The target is a HIT family protein from a Candidatus Parcubacteria bacterium.

Target sequence: MNQNDNNKETHDQDNIEANCLFCKVLRSETPSTKVYEDDETLAFLNIFPHTRGHMLIIPKNHHENIYSTPVETWCRMNITAQKITIAMKNALSADGVNLLMNNESSAGQVIFHTHIHIIPRYNDFTEEKYTYAENETDELAKELKEVL

Starting nanobody, numbered sequentially rather than by an antibody scheme: QVQLQESGGGLVQAGGSLRLSCAASGRTFSIFMMGWFRQAPGKEREFVATITIYEGRTYYTDSVKGRFTISRDNAKNTVYLQMNSLKPDDTAVYYCAAARDIDLLIDRPEEYDYWGQGTQVTVSS

The predicted pose of the binder on its target:
């Protein structure tokens, strides 16, 4: 086996994880507002939320999307998703909650690290995207953590 | 807010090359999805290329694959479109766009929140 081929493949894998936004969040190399964490999953606020409280749930191990996500990891993510969804009702008085996952570019996936969107919905919110005020994400995380 | 400004357009003969630049405001440029669209007279704005945040994964419309290369320099808050082997059909106003979303349909103009003013590219035979 050619040493150059082995070095290229290892280097490519390191570059993928080094450049993955969600891997950077997990390594605390990019600012994030983390709300819930266990041994295998992380839930944190989306910086470009659709609504107030829009969260992302990711596995701590890098997998591209549902096709490559081990079933045990997928199950653990869904346990976390249920906890977060209930917190949306209890802490944020969400009138409804969307759970969605986009797999591949045709379905809108852009970050190739498996993630579930948890999006609270409010009857009195306009259809425009939400923008957080300064310090709002810290207070929001505090509210959510109180019921988790 | 993000403000985008394109440069590098001009007149070039078929087979020639141009490099477009798009300068963006803001220190958080690296977290935006960046794309190039183009609009020929009488036609709808169409997708050309996009580059993802951080990872730098790239996507192209079929008619430019192998000829155009999108890239980004996050330290300079700039995205580029290197256009090689230009054809008269590439004549259009080229627009830089940015999206504030982590998941989107990359080839749909309505998914992008910020747009530049455009730069004209004219390819003569």
């Amino acid at each position: 086996m050619n040493q150059n081929d082995n070095n290229k493949e290892t280097h490519d894998q390191d570059n993928i994880e080094a450049n993955c936004l969600f891997c950077k969040v997990l390594r605390s190399e990019t600012p994030s507002t983390k709300v819930y964490e266990d041994d295998e999953t992380l839930a944190f606020l989306n910086i470009f939320p659709h609504t107030r409280g829009h969260m992302l749930i990711i596995p701590k191990n890098h997998h591209e999307n549902i096709y490559s996500t081990p079933v045990e990891t997928w199950c653990r993510m869904n346990i976390t998703a249920q906890k977060i969804t209930i917190a949306m009702k209890n802490a944020l008085s969400a009138d409804g909650v969307n759970l969605l996952m986009n797999n591949e570019s045709s379905a809108g996936q852009v970050i190739f690290h498996t993630h579930i969107h948890i999006i609270p919905r409010y009857n009195d919110f306009t259809e425009e995207k939400y923008t957080y005020a300064e310090n709002e994400t810290d207070e929001l995380a505090k509210e959510l953590k109180e019921v988790l | 807010q993000v403000q985008l400004q394109e440069s590098g357009g001009g007149l070039v003969q078929a087979g020639g090359s141009l490099r477009l630049s798009c300068a963006a405001s803001g220190r958080t440029f690296s977290i935006f999805m960046m794309g190039w669209f183009r609009q020929a007279p009488g036609k709808e704005r169409e997708f050309v290329a996009t580059i993802t945040i951080y990872e730098g994964r790239t996507y192209y419309t079929d008619s430019v694959k192998g000829r155009f290369t999108i890239s980004r320099d996050n330290a300079k808050n700039t995205v580029y479109l290197q256009m090689n082997s230009l054809k008269p059909d590439d004549t259009a106003v080229y627009y830089c766009a940015a999206a504030r979303d982590i998941d989107l349909l990359i080839d749909r103009p309505e998914e992008y929140d910020y747009w530049g003013q455009g730069t004209q590219v004219t390819v003569s035979s």

Every structure and every effect on binding described here comes from computational prediction, not from measurement.

The first variant puts tyrosine in place of Ile106, a CDR3 residue that only grazes the target's Val110. It ranks higher than the starting design and becomes the template, the design on which further mutations are made. Tyr106 rests against target Ser105, which suggests that the longer aromatic side chain reaches surface that isoleucine cannot. The gain comes even though binder Ile31 loses its contact with target Ile47, and binder Arg100 its hydrogen bond to the backbone of target Tyr130.

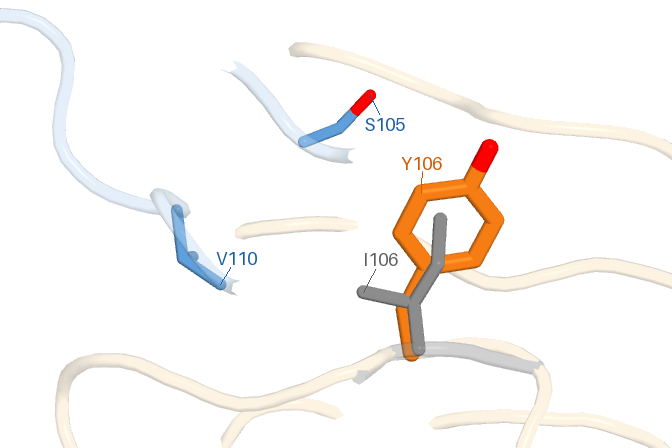
Tyrosine in place of Ile106 near target Ser105 and Val110, with the old side chain in gray, the new one in orange and target residues in blue. Each close-up shows one of several predicted models, with close polar atoms joined by dashes; the text follows the consensus of the predictions, so the two can differ.

Next comes leucine in place of Ile102, which extends from CDR3 to meet the target's Leu56, Ile111 and His117. The modelled interaction gets much weaker, and the template stands. Leucine lies against target Leu21 and Phe48 instead, while binder Asp101 loses its salt bridge to target Lys129 and binder Asp103 loses contacts with target Gly108 and Val110. The two side chains are isomers, so the likely cause is shape: moving the branch point seems to unsettle this stretch of the loop.

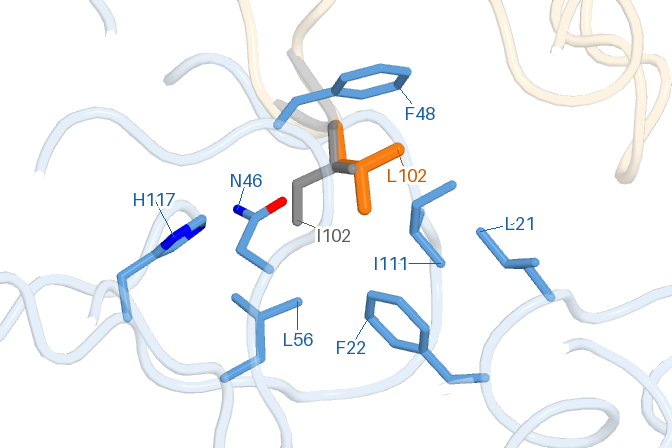
Leucine in place of Ile102, with target Leu21, Phe22, Asn46, Phe48, Leu56, Ile111 and His117.

In CDR2, phenylalanine in place of Tyr54 removes the hydroxyl from a side chain that lies against the target's Leu21 and Lys24. This variant ranks far lower than the template. The ring keeps Leu21 but no longer meets Lys24, so the polar tip may help seat the residue against this helix.

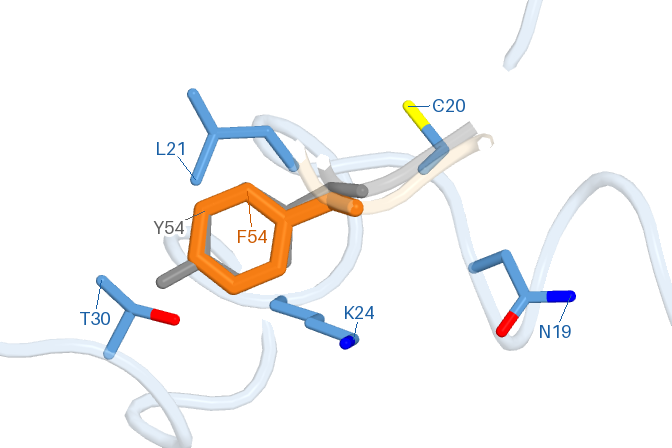
Phenylalanine in place of Tyr54, with target Asn19, Cys20, Leu21, Lys24 and Thr30.

Tyrosine in place of Asp107 alters a CDR3 position that has no stable contact with the target. The result is a weaker modelled interaction, and aspartate stays. The new ring only brushes target Ser106, although binder Asp103 gains a contact with target Gln109. These contacts do not explain the decline.

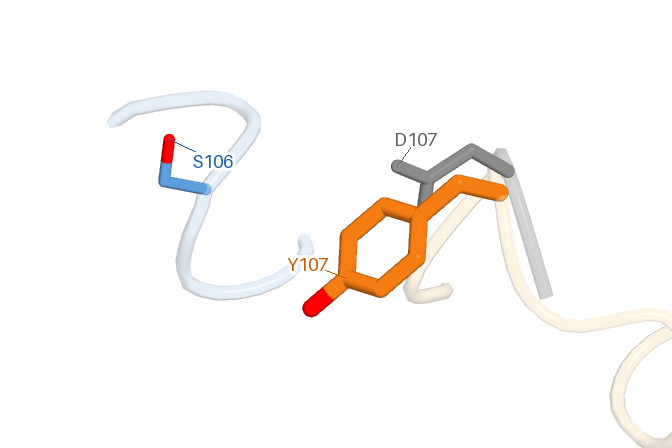
Tyrosine in place of Asp107, beside target Ser106.

Asparagine in place of Tyr106 exchanges the CDR3 ring that rests on target Ser105 for a short amide. The variant ranks far lower, and the prediction cannot place it on the target with confidence. There are therefore no reliable new contacts to interpret, but a polar group alone is apparently no substitute for tyrosine.

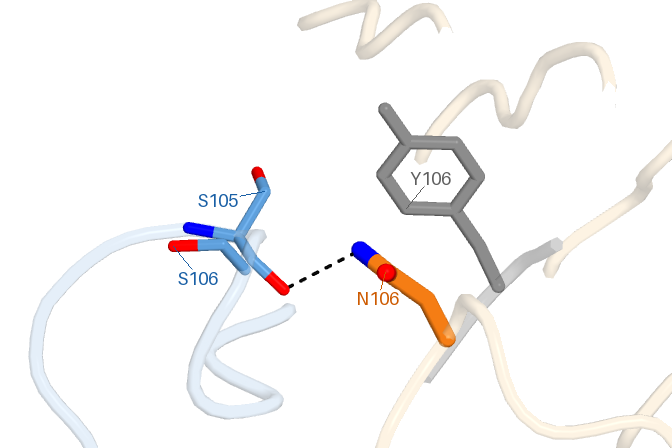
Asparagine in place of Tyr106, with target Ser105 and Ser106.

Phenylalanine in place of Tyr106 keeps the ring that meets target Ser105 and removes only its hydroxyl. The modelled interaction weakens, so tyrosine remains. Phe106 still touches Ser105, while binder Ile102 trades target Ile111 for Asn46. Since the loss is milder than with asparagine, both ring and hydroxyl probably contribute, though no hydrogen bond to the target accounts for the hydroxyl's part.

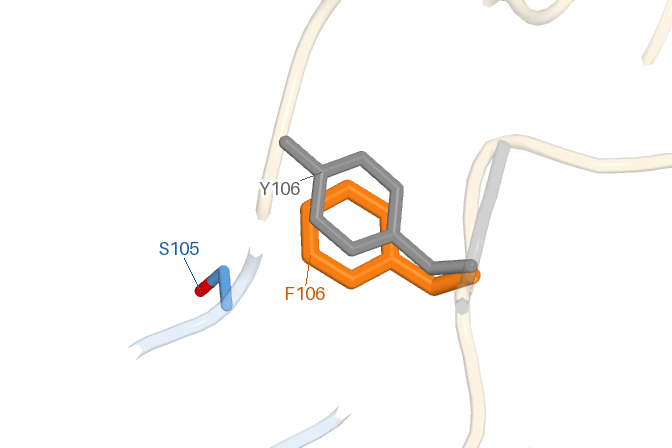
Phenylalanine in place of Tyr106, next to target Ser105.

Another CDR3 variant has isoleucine in place of Leu104, which touches the target's Val110 and forms a backbone-to-backbone hydrogen bond with its Gly108. The modelled interaction gets stronger, and the template now carries both Ile104 and Tyr106. Ile104 keeps the backbone bond but gives up Val110. Elsewhere, binder Ile31 leaves target Phe48, and binder Arg100 loses a backbone hydrogen bond with target Lys129. The contacts do not account for the gain; possibly isoleucine, which branches close to the main chain, steadies the loop in a suitable shape.

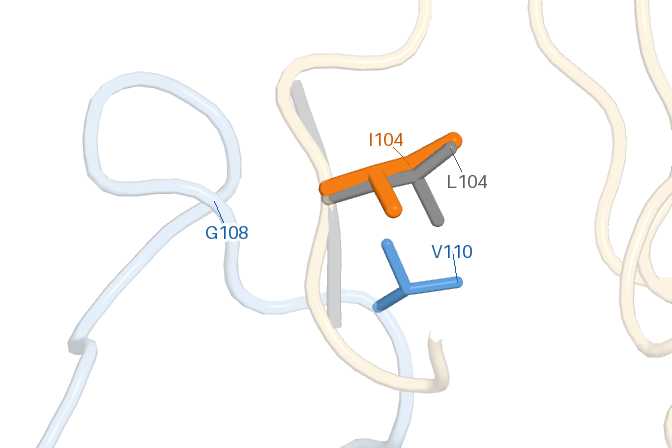
Isoleucine in place of Leu104, with target Gly108 and Val110.

Asparagine in place of Asp103 neutralizes a CDR3 residue that hydrogen-bonds to the target's Asn102, His115 and His117 and also lies against its Gly108. This variant ranks far below the new template, and its position on the target is uncertain. Asparagine is nearly the same size as aspartate, but it replaces an oxygen that accepts hydrogen bonds with a nitrogen that donates them. This polar site probably depends on the charged carboxylate.

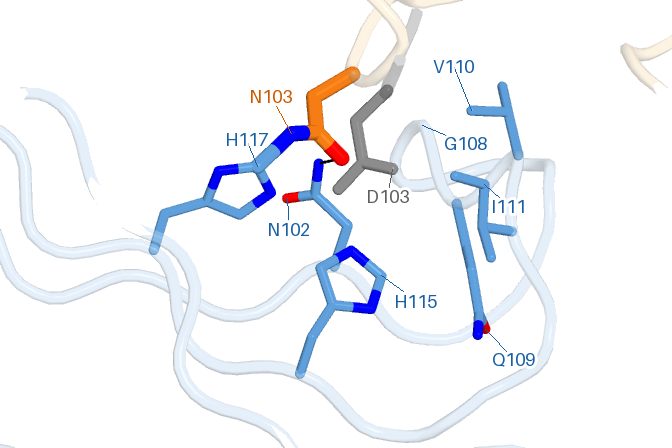
Asparagine in place of Asp103, with target residues including Asn102, Gly108, His115 and His117.

Lysine in place of Asp103 reverses the charge facing the same target residues, Asn102, His115 and His117. Again the variant ranks far lower, and no dependable binding arrangement emerges. A long, positive side chain is unlikely to reproduce the bonds of a short, negative one. Together, the two mutations suggest a specific need for aspartate's chemistry.

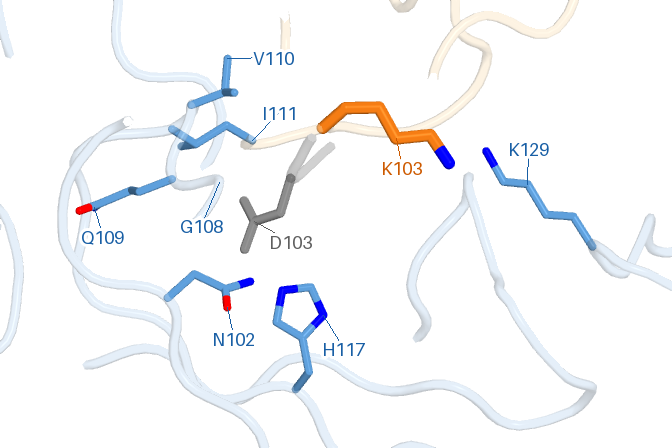
Lysine in place of Asp103, overlaid on the template's pose, with target residues including Asn102, Gly108, His117 and Lys129.

Serine in place of Leu105 shortens a CDR3 side chain that covers the target's Ala107 and Gly108. The modelled interaction becomes much weaker, and leucine is kept. Serine makes only glancing contact with target Ser106 and Gly108. Small residues such as alanine and glycine leave a loop's backbone accessible, and leucine probably supplies the nonpolar bulk to lie closely against it.

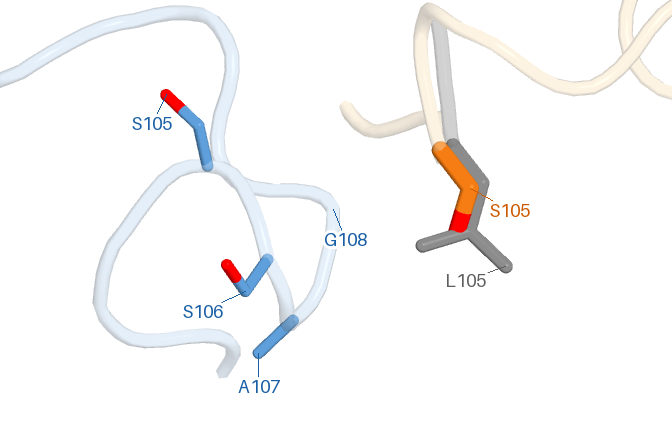
Serine in place of Leu105, with target Ser105, Ser106, Ala107 and Gly108.

In CDR1, tyrosine in place of Phe29 adds a hydroxyl to a ring that leans on the target's Ile47. The variant ranks lower and is set aside. Tyr29 reaches target Phe48 as well as Ile47, but binder Asp101 loses its hydrogen bond to target His50. The added packing may not make up for that lost polar interaction.

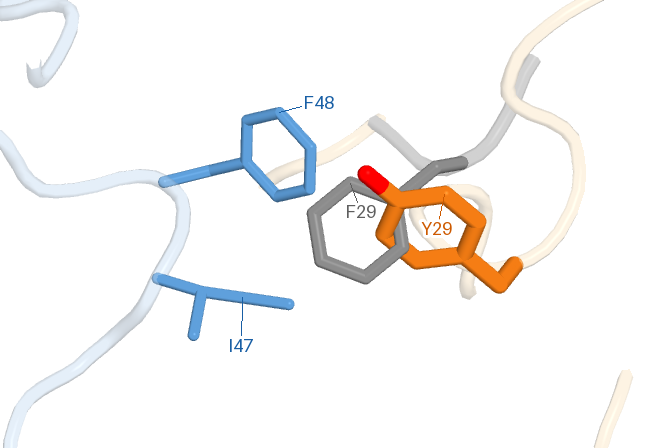
Tyrosine in place of Phe29, beside target Ile47 and Phe48.

Glutamate in place of Arg100 changes a CDR3 residue that hydrogen-bonds to the target's Thr131 and to the backbone of its Tyr130. With this mutation the modelled interaction gets weaker, so arginine stays. Glu100 lies against target Phe48 and makes neither bond. Binder Asp101 also loses its salt bridge to target Lys129, although binder Ile102 gains a backbone hydrogen bond with target Val110. A likely reason for the decline is that glutamate lacks arginine's reach and its hydrogen-bond donors.

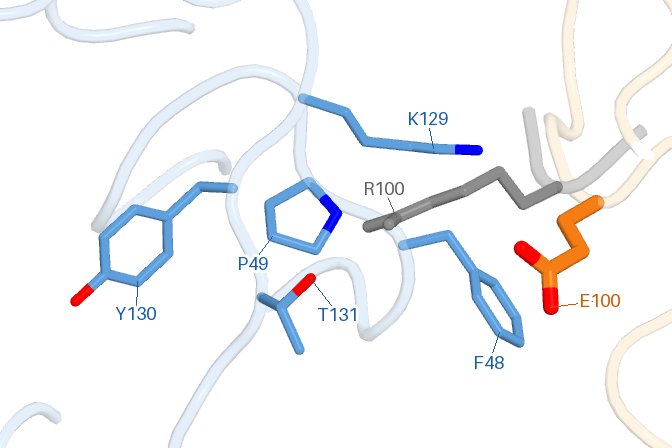
Glutamate in place of Arg100, with target Phe48, Pro49, Lys129, Tyr130 and Thr131.

Phenylalanine in place of Ile102 enlarges a side chain that, in the current template, nestles among the target's Phe48, Leu56, Ile111 and His117. It ranks far lower. The ring loses Phe48 but keeps the others and adds target Phe22 and Asn46, and the residue's backbone bonds to that of target Val110. The contacts alone do not explain such a drop. As with leucine, the site may be sensitive to shape, and touching more residues need not mean fitting better.

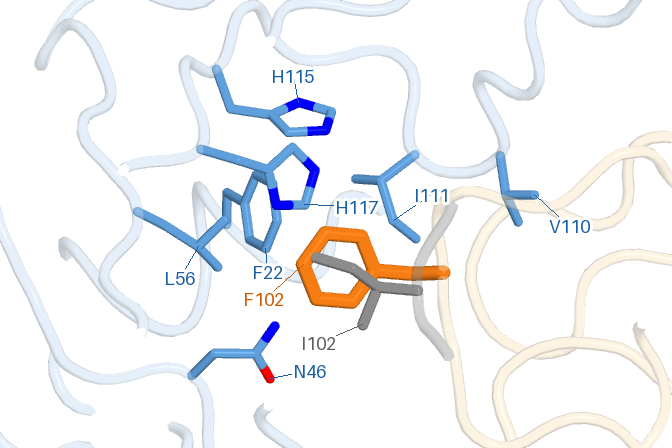
Phenylalanine in place of Ile102, with target Phe22, Asn46, Leu56, Val110, Ile111, His115 and His117.

Arginine in place of Tyr54 replaces the CDR2 ring that now touches the target's Leu21 and Phe48. The modelled interaction weakens sharply, and the template is unchanged. Arginine retains only Leu21, and a flexible, charged chain is probably a poor match for these nonpolar neighbours. Phenylalanine also ranks far lower here, so the position seems to favor a ring and a hydroxyl together.

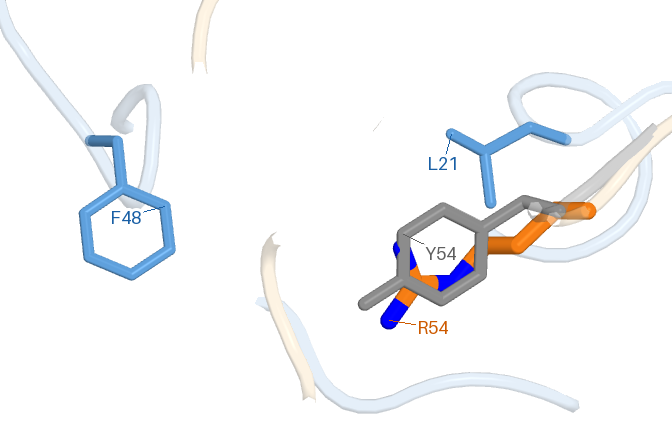
Arginine in place of Tyr54, with target Leu21 and Phe48.

Proline in place of Ile102 puts a small cyclic residue where isoleucine meets the target's Phe48, Leu56, Ile111 and His117. This variant ranks far below the template, and the prediction leaves its placement in doubt. Proline has less reach, restricts the backbone and removes its amide hydrogen. Any of these could spoil the close fit that the leucine and phenylalanine variants also point to.

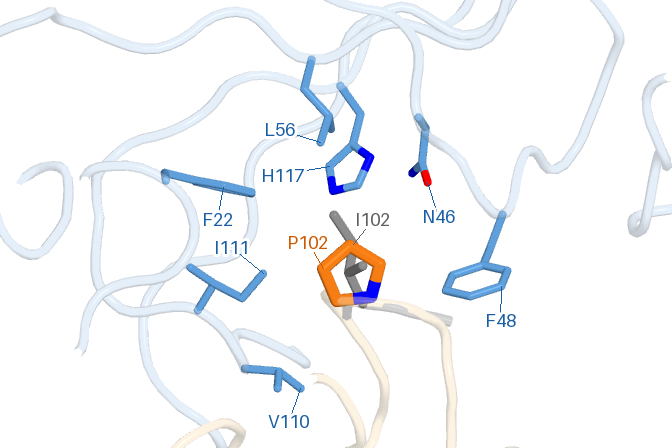
Proline in place of Ile102, with target Phe22, Asn46, Phe48, Leu56, Val110, Ile111 and His117.

The best design overall carries isoleucine in place of Leu104 and tyrosine in place of Ile106. It ranks far higher than the starting nanobody, and its interface is predicted with confidence.

Final sequence: QVQLQESGGGLVQAGGSLRLSCAASGRTFSIFMMGWFRQAPGKEREFVATITIYEGRTYYTDSVKGRFTISRDNAKNTVYLQMNSLKPDDTAVYYCAAARDIDILYDRPEEYDYWGQGTQVTVSS

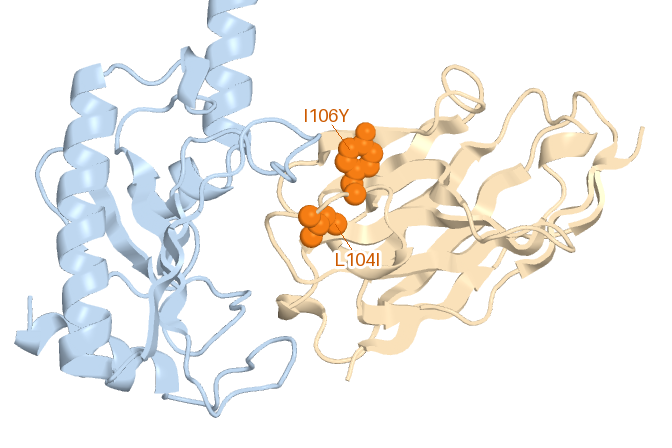
The whole final complex, with the target in pale blue, the binder in pale orange and the changed side chains, Ile104 and Tyr106, as orange spheres.

Against this target, the predictions favor an interface centred on CDR3. At binder position 102 they prefer isoleucine, fitted among target Phe48, Leu56, Ile111 and His117, and at 103 an aspartate bonded to target Asn102, His115 and His117. The next binder residues follow the target loop from Ser105 to Gly108: isoleucine at 104 with its backbone hydrogen bond, a bulky nonpolar leucine at 105, and tyrosine at 106. Binder Arg100 supplies hydrogen bonds to target Tyr130 and Thr131. Binder Asp101 and Asp113 form salt bridges with target Lys129, though no variant tests them directly.

Outside CDR3, the predictions favor tyrosine at binder position 54, against target Leu21 and Phe48, and phenylalanine at 29, against target Ile47. The changes they penalize most are reshaping the binder's Ile102, neutralizing or reversing the charge of Asp103, putting small polar residues at 105 or 106, and replacing Tyr54. Tyrosine at 29 or 107, glutamate at 100 and phenylalanine at 106 carry smaller but clear predicted costs. Chemical similarity is a poor guide on this surface, where a shifted branch or a missing hydroxyl can greatly weaken the modelled interaction.